The surface that this binder covered on GTP pyrophosphokinase from Paenibacillus was mostly helical, with nonpolar side chains lying among polar and charged ones. It also took in two loops and the C-terminal end of the target sequence, which may represent one domain of the enzyme. The binder was a 64-residue miniprotein that faced this surface mainly with its third and fourth helices and the loop between them. All structures and binding effects described here were computed, and none was measured.

Target sequence: MATLEKAIKIAVLMHEGQTDKSGRPYILHPLRLMHKATISEDQRIVAVLHDIVENTSYTLNDLKFDGFSDDIISAIDHLTKRENEAYEDYIDRLGQNELAKQVKFLEINDNLRGSSLNSVIDLNSNHIQEYRMAAQRLLG

Starting binder, the first lead: MRRLSASQLRRILDRQARRHPDSPAAREYLRRPTSRAALVEILVNFIEEVGDFDIEAYSEAARD

Here is the predicted structure of the unmutated complex.
């Protein structure tokens, strides 16, 4: 069984060289989510890997090969938006997986709170509305 | 469970409001909203306003 330490190693490796909008290392985002994932080790693993398939060349088959459980792989699959998937449909689909839903709440909070704490005004109000809509839909 | 009840939402909000008593969402919650829709809106406002969504309160409420 792959460990949390293995998941962190993979996330650091695969996100290396990526930056956020502020020019900071992208890896800091999944690490923040992992730190806030206090329910279980599985939640921490999914949090640190939550967008690895979406944002890197790492695949769902790579997760299987590296020894992650079916529950972890399924949660990451639910968290990965598909190319031709409307955002609302993506949110509804991920809401069917409880582990994915929990991690998505952490991601929504990180993105919305980061926007609120940033002294530079974020002009992308659609981004904020998208996260608010996602939270509303996941709560039902 | 796909949808949280008003009772489940209040349990999350009780804890979230105690953690962040000065937020506008906490003040709105203290007006004792009665509808599920109002409780959802207040929780979404917390997620936007505060630096920490209480995932443990959510998880505990969702189990019931």
């Amino acid at each position: 069984m792959a460990t949390l330490e293995k998941a962190i190693k993979i996330a650091v490796l695969m996100h290396e060289g990526q930056t956020d909008k502020s020019g900071r290392p992208y890896i800091l985002h999944p690490l923040r989510l992992m730190h806030k994932a206090t329910i279980s080790e599985d939640q921490r693993i999914v949090a640190v890997l939550h967008d690895i398939v979406e944002n890197t060349s790492y695949t769902l088959n790579d997760l299987k090969f590296d020894g992650f459980s079916d529950d972890i792989i399924s949660a990451i699959d639910h968290l990965t938006k598909r190319e031709n998937e409307a955002y609302e449909d993506y949110i509804d689909r991920l809401g069917q997986n409880e582990l994915a839903k929990q991690v998505k709440f952490l991601e929504i909070n990180d993105n919305l709170r980061g926007s609120s704490l940033n002294s530079v005004i974020d002009l992308n109000s659609n981004h904020i509305q998208e996260y608010r809509m996602a939270a509303q839909r996941l709560l039902g | 469970m796909r949808r949280l009840s008003a009772s489940q939402l209040r349990r999350i909000l009780d804890r979230q409001a105690r953690r962040h008593p000065d937020s506008p969402a906490a003040r709105e919650y203290l007006r004792r909203p009665t509808s599920r829709a109002a409780l959802v809106e207040i929780l979404v406002n917390f997620i936007e306003e505060v630096g920490d969504f209480d995932i443990e309160a959510y998880s505990e409420a969702a189990r019931d």

## Step 1: I47E + E56Q

In the binder's third helix, I47 lay against target I108 and N109 and hydrogen-bonded to N109 through its backbone. In the fourth, E56 hydrogen-bonded to target T38 and touched I39. Computed against the current lead, the pair was strongly negative for binding and was dropped.

The variant could not be placed reliably on the target. Burying a charge at position 47 was a plausible cause, but the two effects could not be separated.

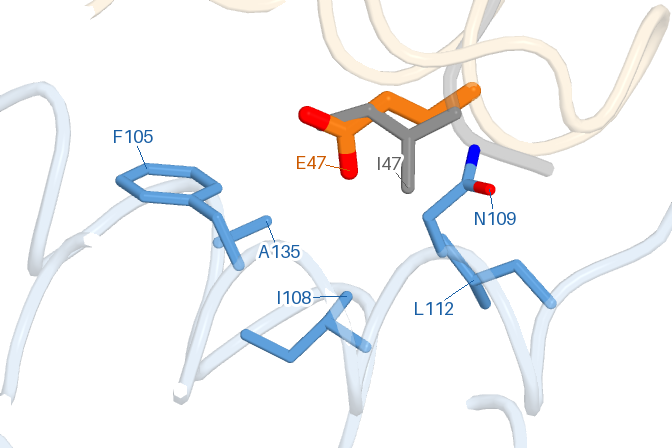
I47E beside target I108, N109 and L112, with the old side chain gray, the new one orange and target residues blue. In every panel, a dashed line is a polar contact in that particular model; the text goes by what most predictions agree on, which may be fewer bonds.

## Step 2: V50E

Binder V50, at the end of the third helix, hydrogen-bonded to target N109 through its backbone. V50E was flagged for a predicted affinity loss and set aside.

The glutamate only grazed target R113, and the N109 bond was absent. A marginal contact with an opposite charge apparently did not compensate, even with binder M1 now reaching target L138.

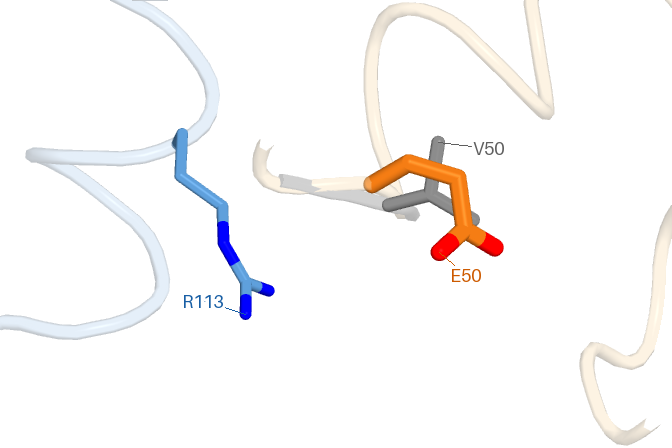
V50E shown with target R113.

## Step 3: R36M + I47V

Binder R36, in the third helix, hydrogen-bonded to the backbone of target L139 and G140, while I47 rested on target I108 and N109. Compared with the current lead, these edits produced much looser predicted binding, and neither was kept.

No dependable bound arrangement emerged. Methionine could not donate arginine's hydrogen bonds and valine offered less packing surface than isoleucine, so either or both may have been responsible.

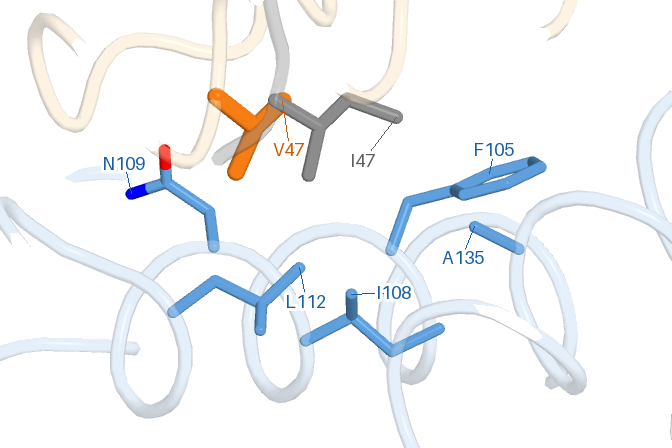
I47V among target F105, I108, N109, L112 and A135.

## Step 4: S59P

Binder S59 sat in the fourth helix against target I39. The computed outcome of S59P was strongly negative relative to the current lead, so serine stayed.

The binder's placement became uncertain. Proline lacks the backbone hydrogen that a helix uses for bonding, so it probably distorted the segment presenting binder I55 and Y58.

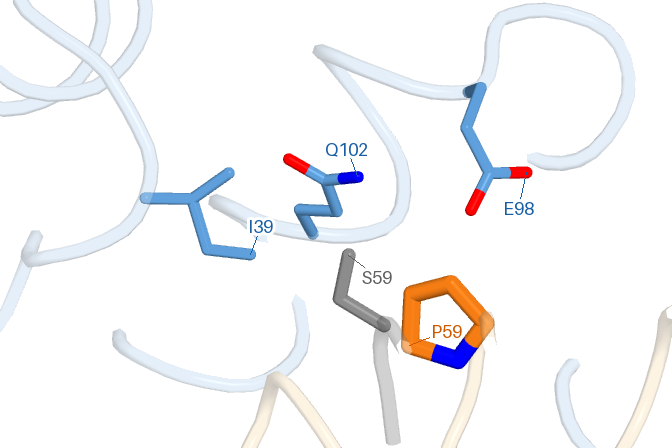
S59P near target I39, E98 and Q102.

## Step 5: Y58F

Binder Y58, also in the fourth helix, hydrogen-bonded to target E98 and lay against Q102 and F105. Removing its hydroxyl drew a flag for a large predicted affinity loss, and the edit was discarded.

Phenylalanine touched target K101 and F105 but had no bond to E98, while binder S59 gained one to target Q102. The hydroxyl seemed to be an important polar anchor that ring packing could not replace.

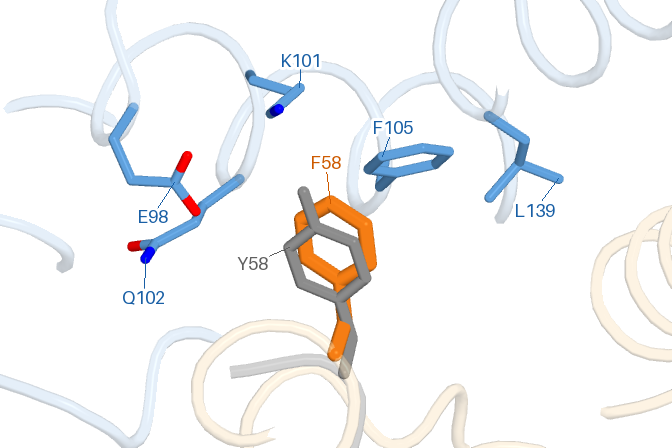
Y58F with target E98, K101, Q102 and F105.

## Step 6: I47H

This edit changed only binder I47, the neighbor of target I108 and N109. I47H gave far looser modelled binding than the current lead and was not adopted.

There was no trustworthy pose from which to read contacts. Histidine's rigid, polar ring was probably a poor match for a site partly lined by nonpolar side chains.

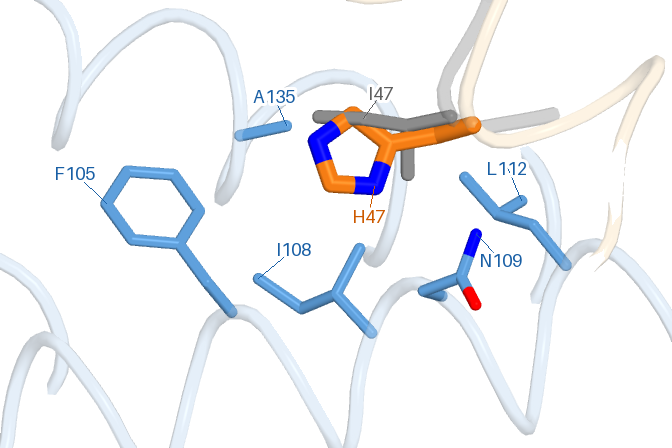
I47H with target F105, I108, N109, L112 and A135.

## Step 7: E48A

Binder E48, in the third helix, touched target L112 and formed a salt bridge with R132. Computed against the current lead, E48A was about flat for binding, and glutamate was retained.

Alanine still touched target R132. Binder D52 gained a salt bridge to target R113, and binder I55 and Y58 added contacts, while binder V40 and E41 lost some. These shifts may have offset one another, leaving the original salt bridge dispensable in this design.

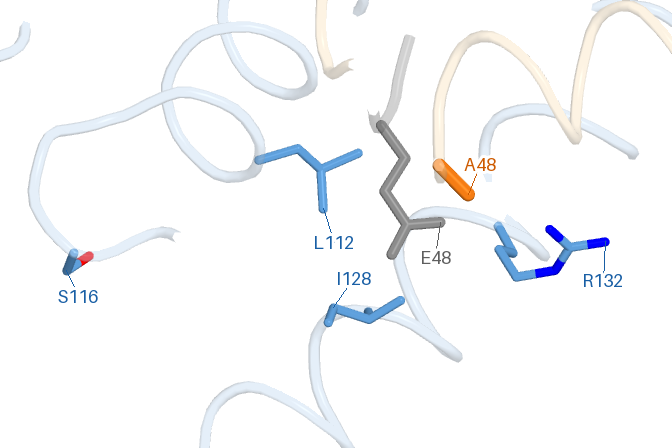
E48A beside target L112, S116, I128 and R132.

## Step 8: V44I

Binder V44 pointed from the third helix toward target R132, A135 and Q136, touching all three. V44I was flagged for a predicted affinity gain, and the variant became the current lead.

Isoleucine kept the same partners, and its extra carbon probably filled the space better. Nearby, binder E48 gained packing against target R132 and backbone-to-backbone hydrogen bonds with G114 and S115, whereas binder N45 lost its bond to target R132. A small resettling of the helix may therefore have contributed.

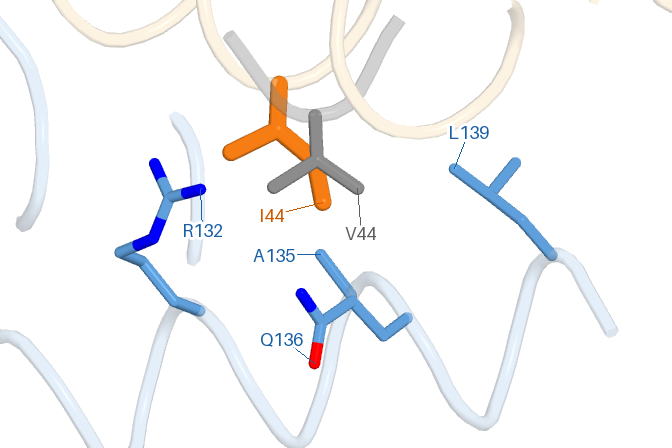
V44I facing target R132, A135, Q136 and L139.

## Step 9: R36K

In the current lead, binder R36 hydrogen-bonded to the backbone of target L139 and G140 and also leaned on G140. R36K produced tighter predicted binding and was carried forward with V44I.

Lysine kept the G140 contact without the hydrogen bonds, so the contacts did not explain the gain. A smaller positive group may simply have suited the end of the target chain.

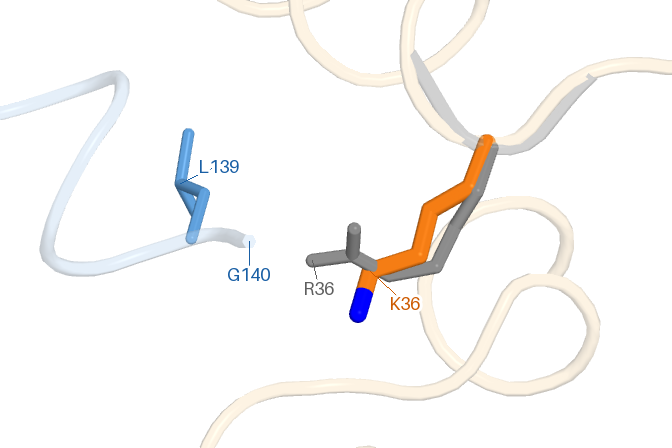
Binder edit R36K next to target L139 and G140.

## Step 10: F53Y

Binder F53, in the loop between the third and fourth helices, pressed against target F105 and N109, with a backbone hydrogen bond to N109. Against the current lead, the computed effect of F53Y was strongly negative, and it was rejected.

No reliable complex was predicted. The added hydroxyl may have lacked room or a bonding partner.

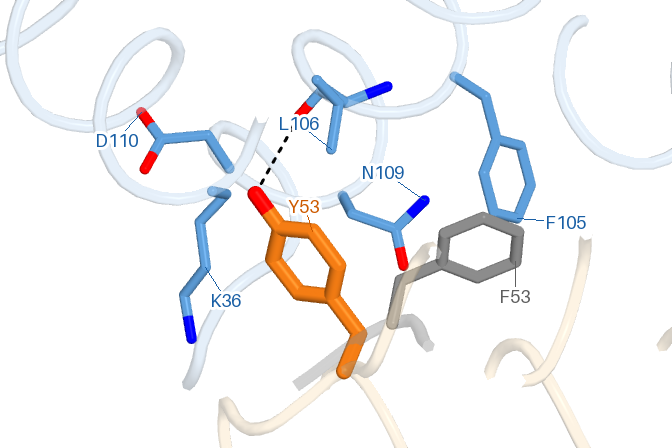
F53Y among target K36, F105, L106, N109 and D110.

## Step 11: R2K

Binder R2, in the N-terminal loop, hydrogen-bonded to target K101 through its backbone. R2K was flagged as making little difference to predicted affinity, and the current lead kept arginine.

Lysine made the same bond. Preserving both the charge and a backbone-mediated contact presumably left little to change.

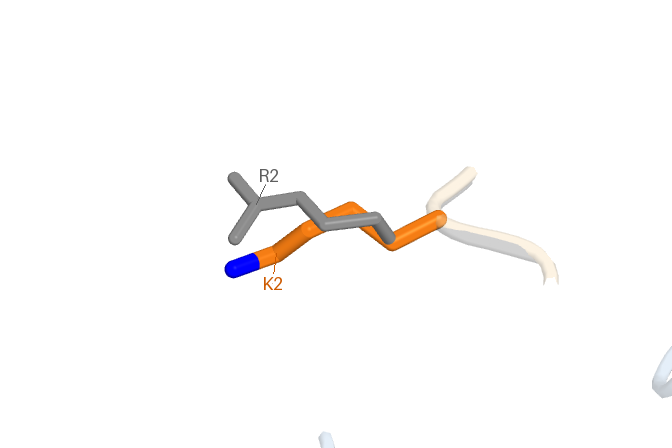
R2K, with no target residue near enough to be drawn.

## Step 12: I44L + F53Q

Binder I44 contacted target R132, A135 and Q136, and binder F53 met target F105 and N109. Together the edits produced much looser predicted binding than the current lead and were dropped.

The bound position was unresolved. Losing the aromatic ring was one plausible cause and leucine's different branching another, but this step isolated neither.

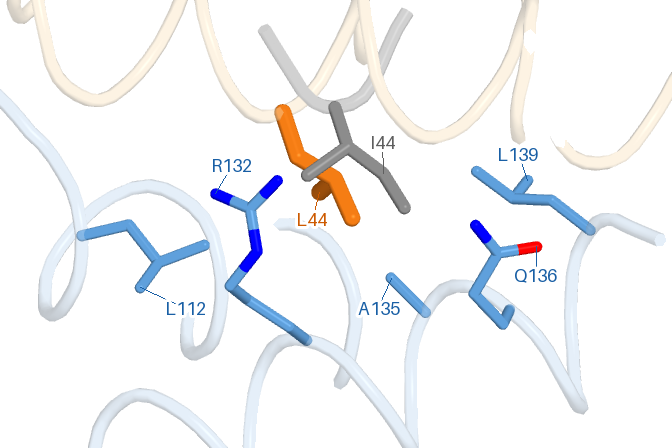
I44L with target L112, R132, A135, Q136 and L139.

## Step 13: F53L

Here leucine replaced the binder ring that lay against target F105 and N109. The computed outcome was strongly negative for binding, and the current lead stood.

Leucine retained the F105 contact and the backbone bond to N109 but no longer packed against N109. Binder I47 and G51 also lost contacts with target N109, and binder R2 its bond to target K101, although binder I47, I55 and Y58 gained others. Nonpolar character alone seemed insufficient without phenylalanine's broad, flat shape.

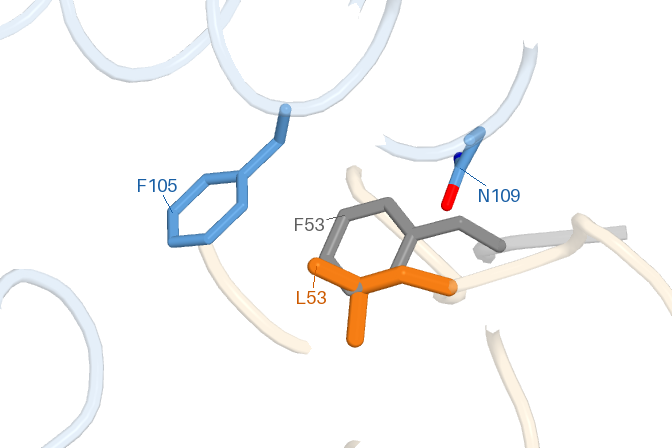
F53L beside target F105 and N109.

## Step 14: R2Y + K36L

Binder R2 made its backbone bond to target K101, and binder K36 touched target G140. The pair was flagged for a large predicted affinity loss and was not kept.

Both contacts survived, tyrosine added packing against target G95 and K101, and binder R3 reached target L139. The contacts thus did not account for the loss. Removing two positive charges may have mattered, but neither edit could be singled out.

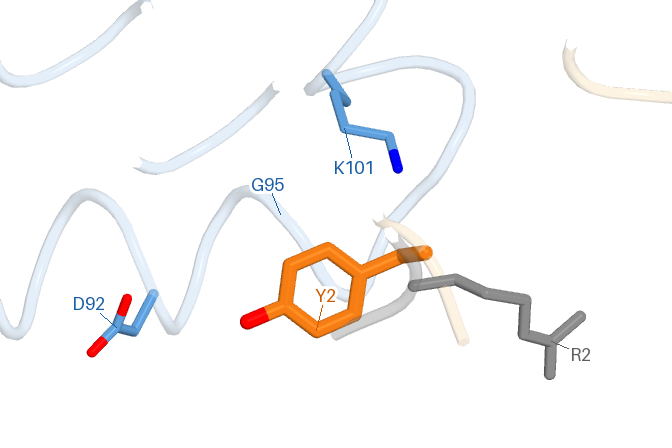
R2Y near target D92, G95 and K101.

## Step 15: F53R

Arginine replaced binder F53 at its contact with target F105 and N109. Compared with the current lead, F53R gave far looser modelled binding and was discarded.

The variant had no well-defined pose. A flexible, charged side chain probably could not reproduce the ring's packing, and nearby target K36 may have repelled it.

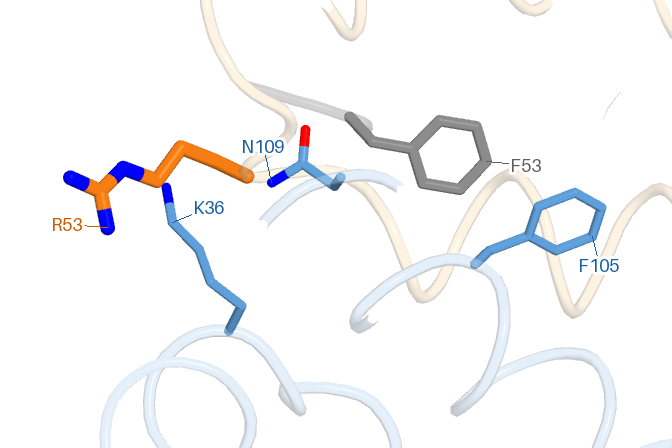
F53R laid onto the earlier design's pose, with target K36, F105 and N109.

## Step 16: E48D

Binder E48 now touched target L112 and R132, formed a salt bridge with R132, and shared backbone hydrogen bonds with G114 and S115. Computed against the current lead, E48D was negative for binding, so glutamate remained.

Aspartate kept the salt bridge and the S115 bond but lost the packing and the G114 bond, while binder R3 gained contact with target L139. Since alanine had been tolerated in an earlier lead, the likelier problem was a charge held closer to the helix, rather than shortness itself.

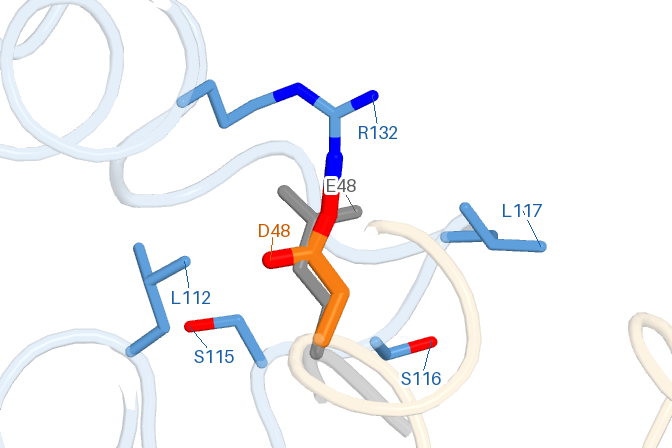
E48D with target L112, S115, S116 and R132.

## Step 17: R2K + I47M

Binder R2 bonded to target K101 through its backbone, and binder I47 by now lay against target N109 and L112. The pair was flagged for a predicted affinity gain, and both edits were kept.

Both positions retained their partners. Binder R3 gained contact with target L139, and binder E48 lost its bond to target S115. Because R2K alone had been neutral on the same lead, I47M probably supplied the gain. Its unbranched, flexible, nonpolar chain may have fitted the site more closely.

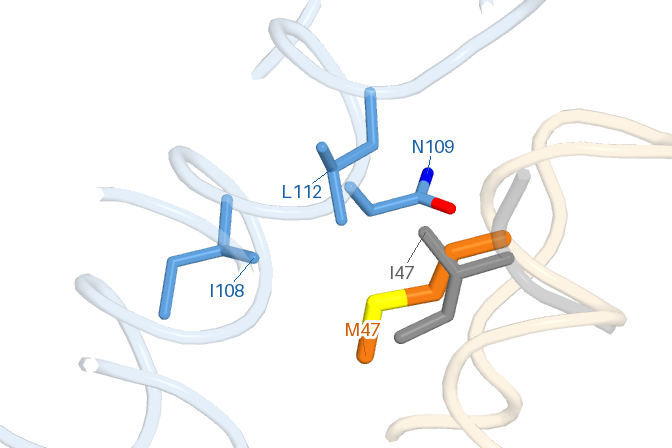
I47M beside target I108, N109 and L112.

## The resulting design

The best design carried R2K + R36K + V44I + I47M. It was predicted to bind far better than the starting binder, and its interface was modelled with confidence.

Final sequence: MKRLSASQLRRILDRQARRHPDSPAAREYLRRPTSKAALVEILINFMEEVGDFDIEAYSEAARD

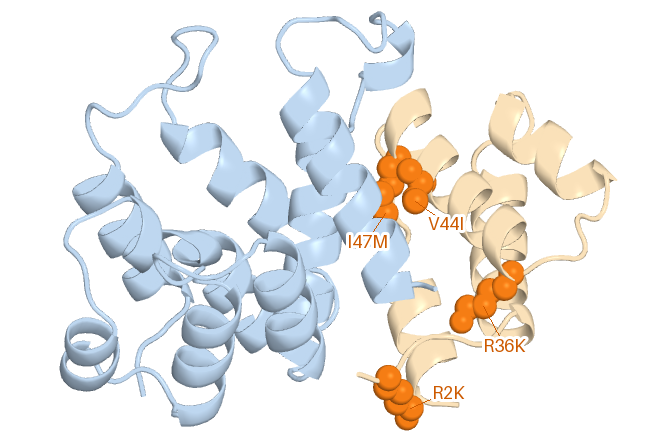
The whole final complex, with the target pale blue, the binder pale orange and side chains differing from the start as orange spheres.

## What the predictions favored

The predictions favored two binder aromatics against target F105, each with its own requirement: phenylalanine at 53, where every tested replacement fared badly, and tyrosine at 58, whose hydroxyl reached target E98. Along the binder's third helix, they favored isoleucine at 44 against target R132, A135 and Q136, probably methionine at 47 against target N109 and L112, and lysine at 36 beside target G140. Binder position 48 tolerated alanine in the starting design, and position 2 accepted either arginine or lysine. Binder V40, E41, L43 and I55 also lined the interface but were never edited.

The predictions argued against histidine, and possibly other polar residues, at binder position 47, aspartate at 48, glutamate at 50, and proline at 59 in the fourth helix. They also suggested caution in removing the positive charge at binder position 36, although that was only tried alongside other edits. Overall, they favored modest refinements of side-chain shape on the third helix, with both aromatic anchors left intact.